# Side-chain swaps in a minibinder for a DUF3572 family protein

The target is a DUF3572 family protein from a Rhodospirillaceae bacterium.

Target sequence: MKLARDRAEVLALQALAFIASDEDLLPRFLALTGMDVDGLRTAAGETGTLIAVMDFIMFDDTLVGRFAEFASLEPDVAGQIRFALAGPEVDPV

Starting binder sequence: MSELEEAKKILKKMEEFLEKYPDDPDAKGFRNTAKHLKKRIKKYEENGEDSKDVDQLFILKQIIKYRVGGPMKERAEKRKQ

Here is the predicted structure of the unmutated complex.
């Protein structure tokens, strides 16, 4: 089932909130992406940042399940979010 | 406005959104987000600028700020169409 892009952006923000709600996950995400807190605050709504959030979560099946529970989603939605953010019509520029 | 005062204002705006649109499919996730922001605000008031709680506060506040003035608001309005 295909997820609308604007819905995927909303859900990816909830994934970032899930990361930020855990005292261990946020530092790990920042270290892996090379971002600092101020950089993440500025870029939180940008598609590239949201893709990085979903990649971080999807790297670990346990995180996928925990995110789905946090946001009250089915577990397979994380992949749908990632696909919708980077779908066939990502800006061709 | 201080980061703490902005966080309280943004939390209030999210609570108003959740009251106005309680059946929004994303309301449960953002209710959890607001709960965690509220918790971090309390810890900030108790502990001051303790580094771990401050980082989480800033990020959660910004996520909610983006949503109450951006795509989440637009999405709720689209549901009426």
């Amino acid at each position: 089932m295909k997820l609308a892009r604007d819905r995927a952006e909303v859900l990816a923000l909830q994934a970032l909130a899930f990361i930020a709600s855990d005292e261990d996950l946020l530092p790990r995400f920042l270290a892996l992406t090379g971002m600092d807190v101020d950089g993440l605050r500025t870029a939180a709504g940008e598609t590239g940042t949201l893709i990085a959030v979903m990649d971080f979560i999807m790297f670990d099946d346990t995180l996928v399940g925990r995110f789905a529970e946090f946001a009250s989603l089915e577990p397979d939605v994380a992949g749908q979010i990632r696909f919708a953010l980077a779908g066939p019509e990502v800006d061709p520029v | 406005m201080s980061e703490l005062e902005e966080a309280k204002k943004i939390l209030k705006k999210m609570e108003e959104f959740l009251e106005k649109y309680p059946d929004d499919p994303d309301a449960k996730g953002f209710r959890n987000t607001a709960k965690h922001l509220k918790k971090r605000i309390k810890k900030y008031e108790e502990n001051g600028e303790d580094s771990k709680d401050v980082d989480q506060l800033f990020i959660l506040k910004q996520i909610i700020k983006y949503r109450v003035g951006g795509p989440m608001k637009e999405r709720a309005e689209k549901r009426k169409q």

Every structure and outcome here is a computed prediction, with no laboratory measurement behind it.

## 1. K78R

The calculation is indifferent to K78R, so the starting binder remains the parent sequence, the best design so far and the basis for the next swap. Position 78 lies late in the binder's third helix, where neither lysine nor arginine keeps hold of the target. Exchanging one positive side chain for another there appears to matter little.

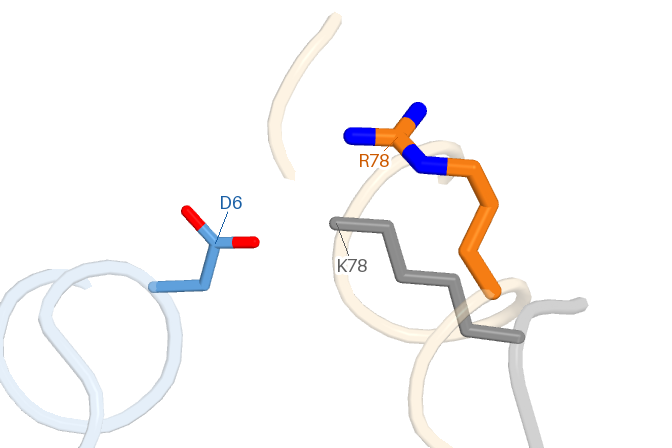
K78R near target D6, with the old side chain in gray, the new one in orange and target residues in blue. Dashes in these pictures mark polar contacts in a single prediction; the discussion ignores those that don't recur across predictions.

## 2. I59N

I59N is strongly disfavored by the calculation and is discarded. In the parent sequence, I59 of the third helix nestles among target A20, V37, L40 and R41. With asparagine, the model finds no reliable placement for the binder. A polar amide is probably a poor substitute in this largely nonpolar pocket, which offers it few hydrogen-bonding partners.

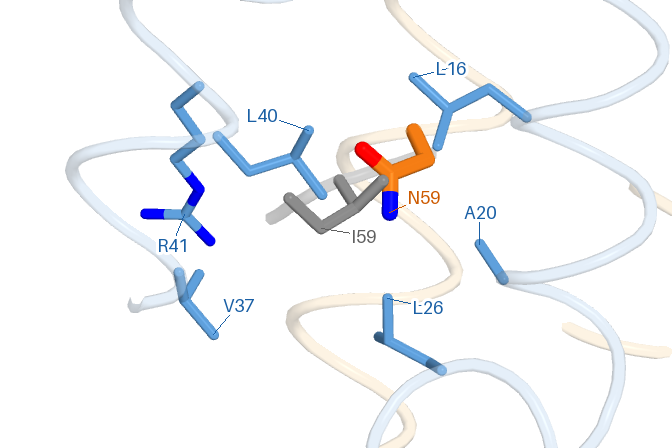
I59N among target L16, A20, L26, V37, L40 and R41.

## 3. Q62M

The calculation disfavors Q62M, and glutamine stays. Binder Q62, in the third helix, lies against target R41. Methionine keeps that contact and also reaches target A44, yet the added contact brings no benefit. One reading is that a polar group suits the neighborhood of this arginine better than a nonpolar one.

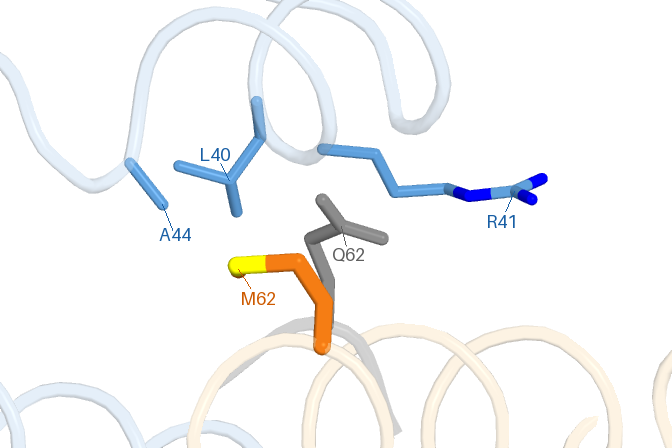
Q62M beside target L40, R41 and A44.

## 4. G29S

G29S is strongly disfavored and is not kept. G29, in the binder's second helix, only grazes target Q14, F70 and A71, but the serine variant has no dependable docked arrangement. Glycine may be useful because its lack of a side chain lets the helix settle against the target in this orientation.

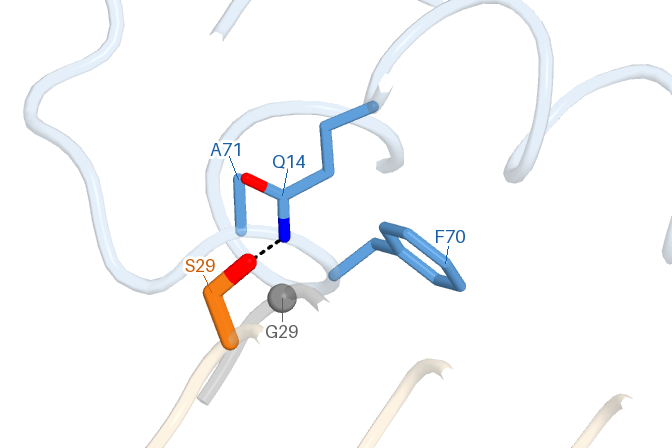
G29S near target Q14, F70 and A71.

## 5. F58K + I59F

Together, F58K + I59F are heavily disfavored, leaving the parent sequence unchanged. Binder F58 normally rests against target R41, with I59 in the adjoining pocket, and the model cannot place the variant with certainty. Lysine would bring a positive charge toward the arginine, while phenylalanine could crowd the pocket. Either swap, or both, might be responsible.

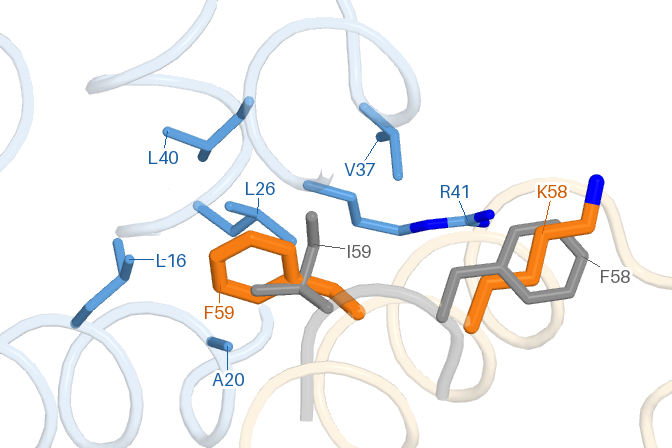
F58K + I59F with target L16, A20, L26, V37, L40 and R41.

## 6. I63L

The calculation goes against I63L, so it is dropped. From the binder's third helix, I63 meets target L13, L16 and A17. Leucine retains the last two but loses L13. The two side chains are equal in size and differ in where they branch, which suggests that shape matters on this nonpolar patch.

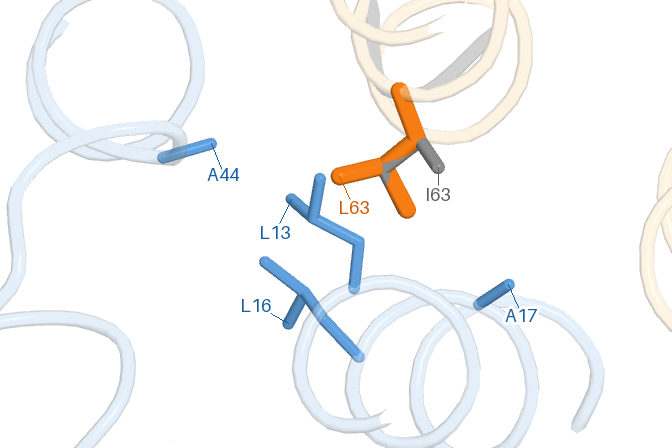
I63L facing target L13, L16, A17 and A44.

## 7. I59V + L60E

I59V + L60E is strongly disfavored and is set aside. Binder I59 occupies the pocket around target V37 and L40, while L60 covers target A17 and A20. No trustworthy complex emerges for the variant. Valine may underfill the pocket, and glutamate would press a charge against two methyl groups, but the trial cannot separate these effects.

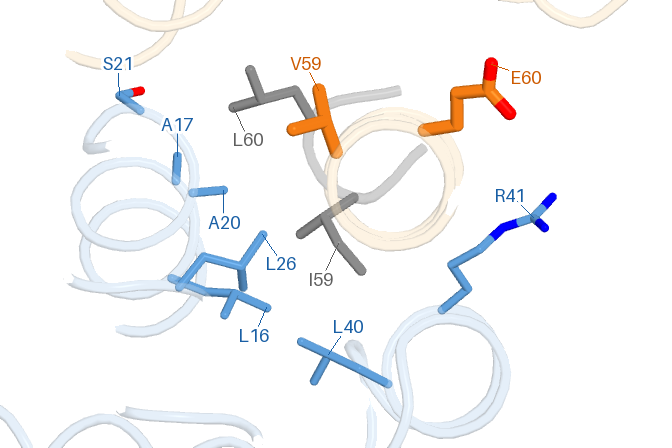
I59V + L60E laid onto the earlier design's pose, with target L16, A17, A20, S21, L26, L40 and R41.

## 8. D55G

D55G is neither favored nor disfavored, and the parent sequence stands. Binder D55, in the third helix, leans on target V37, whereas glycine merely brushes target L26 and V37. Aspartate's contact with the nonpolar valine seems to contribute little, since the side chain can be removed without a clear penalty.

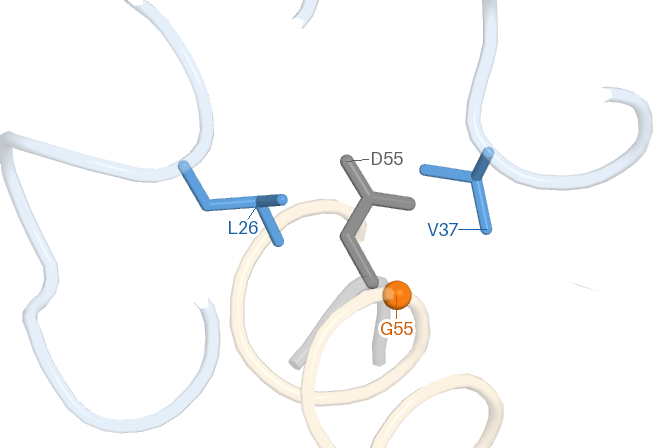
D55G near target L26 and V37.

## 9. D26R + N32I

The calculation strongly disfavors D26R + N32I, and neither swap is retained. D26, in a binder loop, forms a salt bridge with target R7, touches V10 and makes a backbone hydrogen bond to Q14. Binder N32, in the second helix, contacts target F70 and hydrogen bonds to its backbone.

The variant's position on the target is unresolved. Arginine would turn an attraction to R7 into a repulsion, and isoleucine has no side-chain group for hydrogen bonding. Both are plausible costs, with their shares unknown.

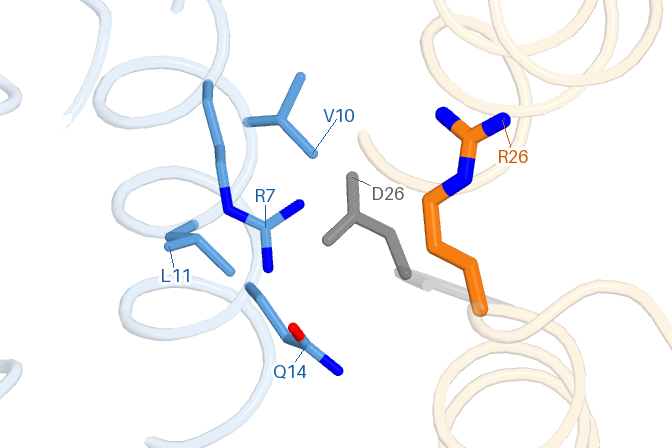
D26R with target R7, V10, L11 and Q14.

## 10. F30L + D55E

F30L + D55E is disfavored and goes no further. The ring of F30, in the binder's second helix, spans target V10 and Q14, but leucine only skims Q14. Binder E55 keeps aspartate's contact with target V37, and binder P71 newly meets target V10. Because position 55 tolerated glycine, loss of the ring is the likelier cause, although neither swap is tested alone.

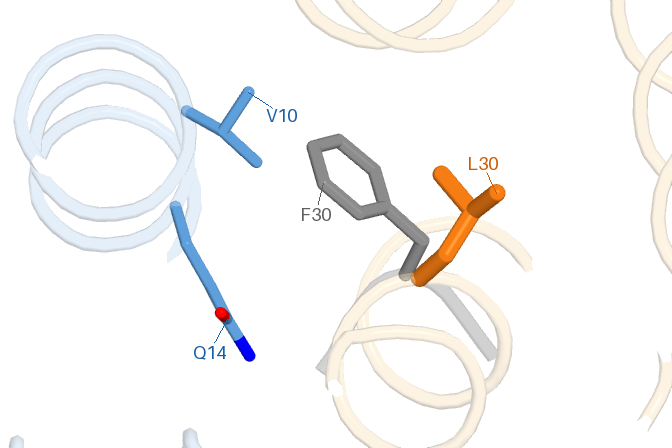
F30L beside target V10 and Q14.

## 11. G29T

The calculation disfavors G29T, so glycine remains. Threonine sits more firmly against target Q14, and binder Q56 gains contact with target A20. However, binder F30 loses target Q14 and binder T33 loses target A17, suggesting that the new side chain displaces the second helix. The contacts do not explain why threonine costs less than the smaller serine.

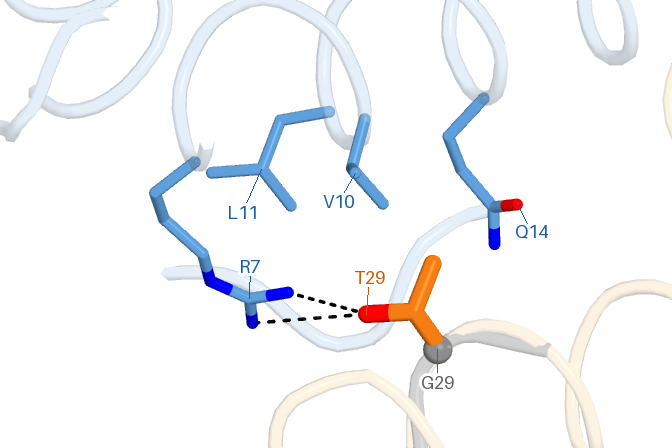
G29T with the old binder laid onto the new pose, showing target R7, V10, L11 and Q14.

## 12. F30H + T33W

F30H + T33W is sharply disfavored and is abandoned. On the binder's second helix, F30 covers target V10 and Q14, and T33 fits against target A17. The model gives no convincing arrangement after the swaps. Histidine is smaller and more polar than phenylalanine, and tryptophan may be too bulky for threonine's space, so both are suspects.

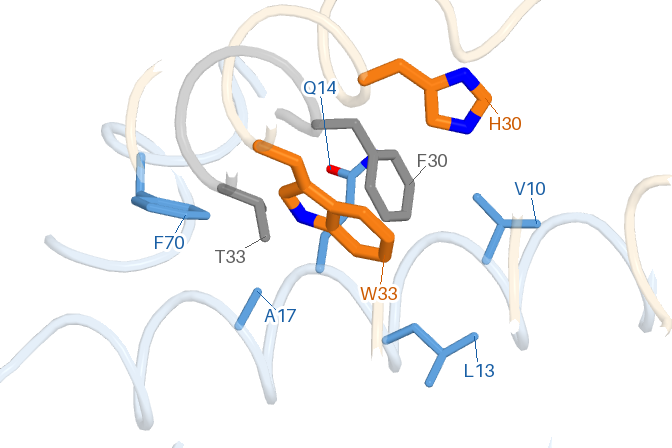
F30H + T33W with target V10, L13, Q14, A17 and F70.

## 13. I63V

I63V is favored by the calculation and enters the parent sequence. Valine preserves the contacts with target L13, L16 and A17, while binder Q56 gains one with target A20. Like isoleucine, and unlike the disfavored leucine, valine branches at its first side-chain carbon. Keeping that shape with one carbon fewer may let the third helix seat more comfortably.

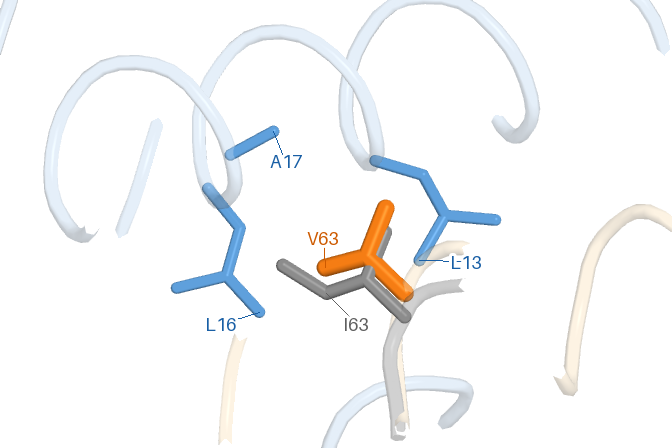
I63V facing target L13, L16 and A17.

## 14. R40N + R67K

The pair R40N + R67K is disfavored, and the parent sequence keeps both arginines. Binder R40, in the second helix, hydrogen bonds to the backbone of target S21, while the shorter asparagine makes no lasting contact. In the third helix, R67 touches target V10, but lysine meets L13 instead. Binder Q56 also loses contact with target E23. The missing hydrogen bond could matter, though its effect is not isolated.

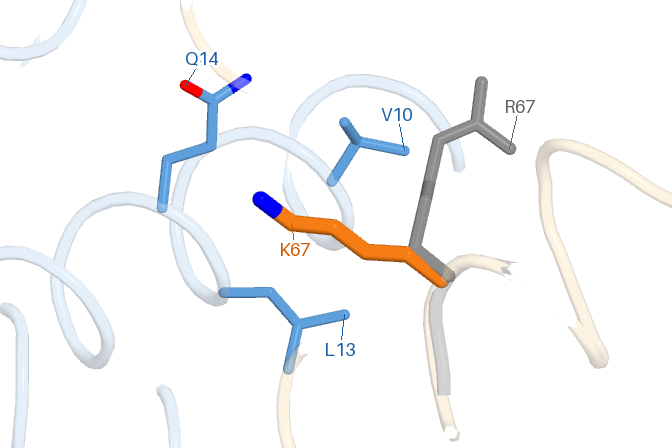
R67K near target V10, L13 and Q14.

## 15. Y66D

Y66D is disfavored by the calculation and is left out. Y66, in the binder's third helix, lies across target L13, A44 and G45 and hydrogen bonds to the backbone of T42. Aspartate makes only glancing contact with A44 and G45. A new hydrogen bond from binder Q56 to the backbone of target D22 apparently cannot make up for tyrosine's broad surface and reach.

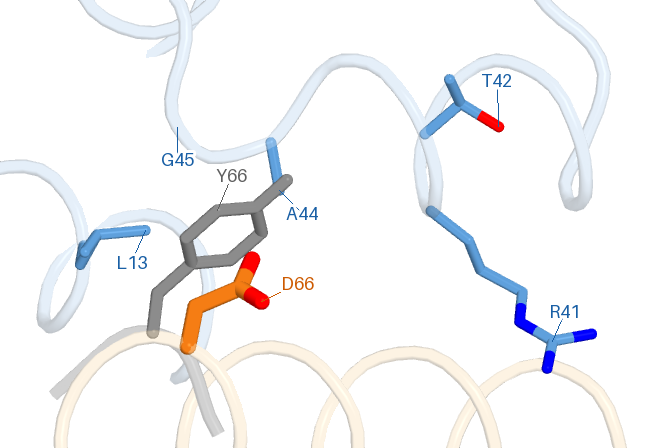
Y66D with target L13, R41, T42, A44 and G45.

## 16. G29S + K61R

The calculation weighs heavily against G29S + K61R, and the parent sequence carries on. Binder G29 sits near target Q14, F70 and A71, while K61 in the third helix lies close to the like-charged target R41. The variant cannot be docked reliably. Arginine would preserve the repulsion, but G29S alone was already strongly disfavored, so little can be learned about K61R.

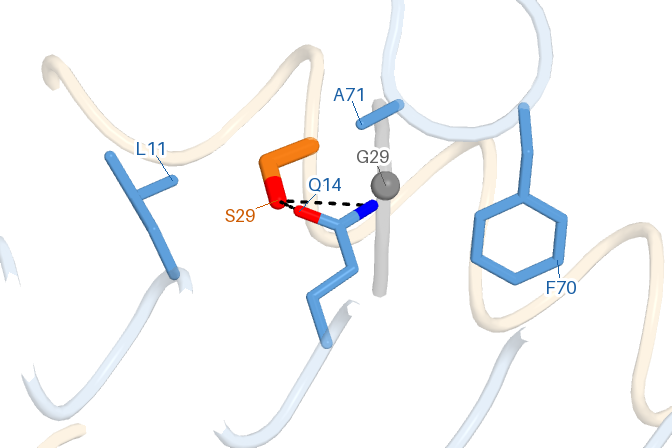
G29S near target L11, Q14, F70 and A71.

## 17. E3W

E3W is strongly disfavored, and glutamate is retained. E3, in the binder's first helix, forms a salt bridge with target R41. Tryptophan removes the negative charge and adds a bulky ring, and the predicted placement of the binder becomes uncertain. The charge pair may be an important anchor, although the added bulk could also contribute.

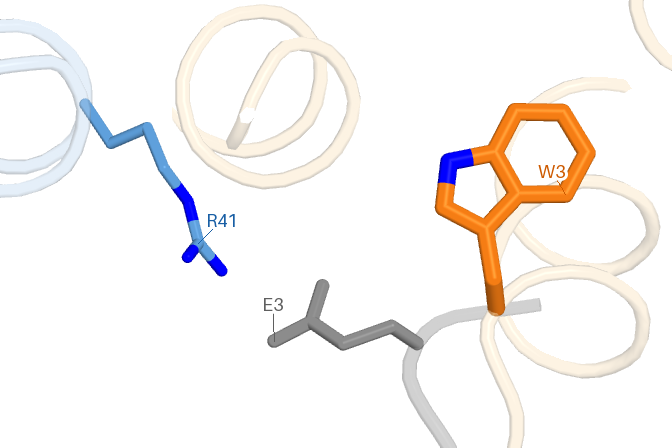
E3W laid onto the earlier design's pose, beside target R41.

## 18. R67L

The calculation favors R67L, which joins I63V in the parent sequence. Arginine touches target V10, whereas leucine reaches both V10 and L13. Binder P71 also gains contact with V10, although binder V63 loses target A17. A nonpolar side chain probably suits this valine and leucine surface better than a charged one. Lysine also reached L13 in a disfavored variant, so that contact alone is no guarantee.

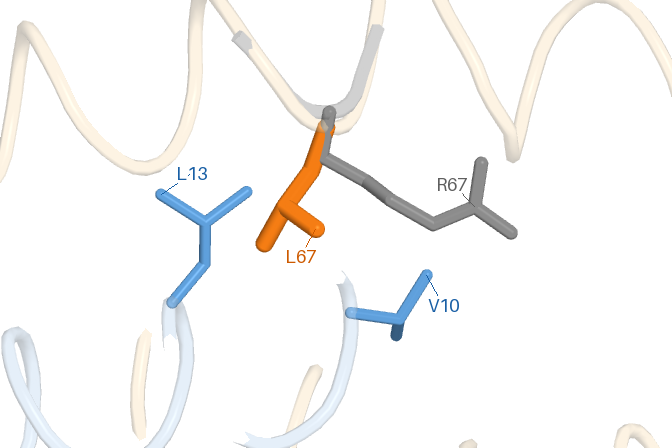
R67L against target V10 and L13.

## 19. K28P + Q62E

K28P + Q62E is favored, and both swaps are carried forward. Near the start of the binder's second helix, proline keeps lysine's contact with target S72 but gives up a hydrogen bond to the backbone of target E69. Binder E62 stays against target R41 and adds a salt bridge to it. Elsewhere, binder D26 regains close contact with target R7 and V10 and its backbone hydrogen bond to Q14, and binder R75 no longer sits near the like-charged R7.

Proline may steady the start of the helix, and glutamate fits the polar preference suggested by Q62M. Since the swaps arrive together, neither can take the credit alone.

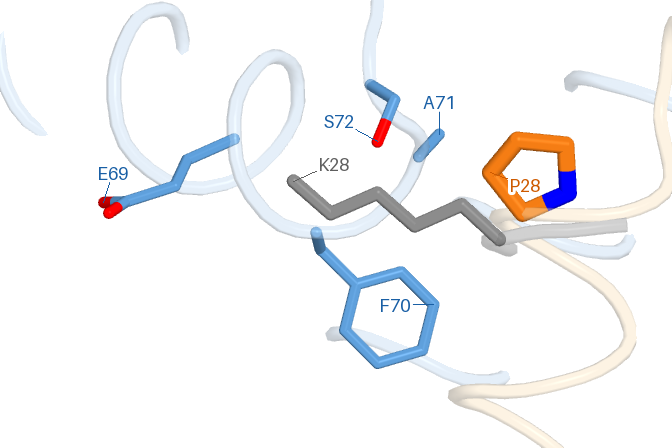
K28P with target E69, F70, A71 and S72.

## The resulting design

The best design is K28P + Q62E + I63V + R67L. The calculation strongly favors it over the starting binder and models its interface with confidence.

Final binder sequence: MSELEEAKKILKKMEEFLEKYPDDPDAPGFRNTAKHLKKRIKKYEENGEDSKDVDQLFILKEVIKYLVGGPMKERAEKRKQ

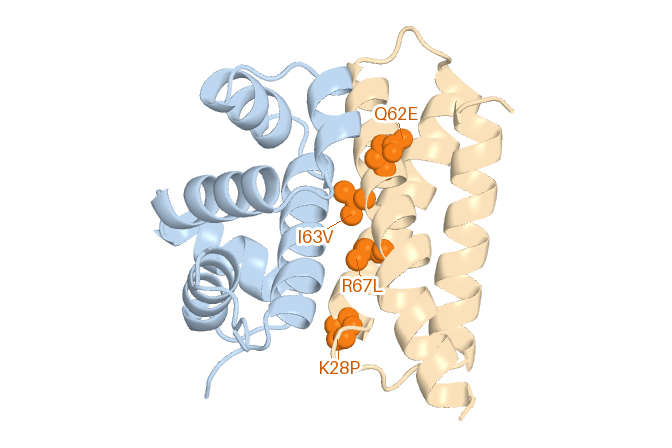
The final complex, with the target in pale blue, the binder in pale orange and side chains that differ from the start as orange spheres.

## What this target wants from a binder

The predictions favor well-fitted nonpolar side chains along the target helix bearing V10, L13, L16, A17 and A20. On the binder, that means isoleucine at 59, which also reaches target V37 and L40, compact valine at 63, leucine at 67 and tyrosine at 66. Binder F30, T33 and L60 also cover this surface, though they were changed only in paired swaps. Glycine is preferred at 29.

Around this core, the predictions favor acidic binder residues facing the target's arginines: E3 and probably E62 at R41, and probably D26 at R7. Binder N32 and Q56 supply hydrogen bonds to the target backbone, and proline is accommodated at 28. Binder positions 55 and 78 tolerate the single swaps tried.

The changes to avoid are a polar residue at 59, serine or threonine at 29, leucine at 63, methionine at 62, aspartate at 66 and tryptophan at 3. An extra contact is not enough to improve a design, and the calculation appears to reward side chains whose shape and charge match the patch they face.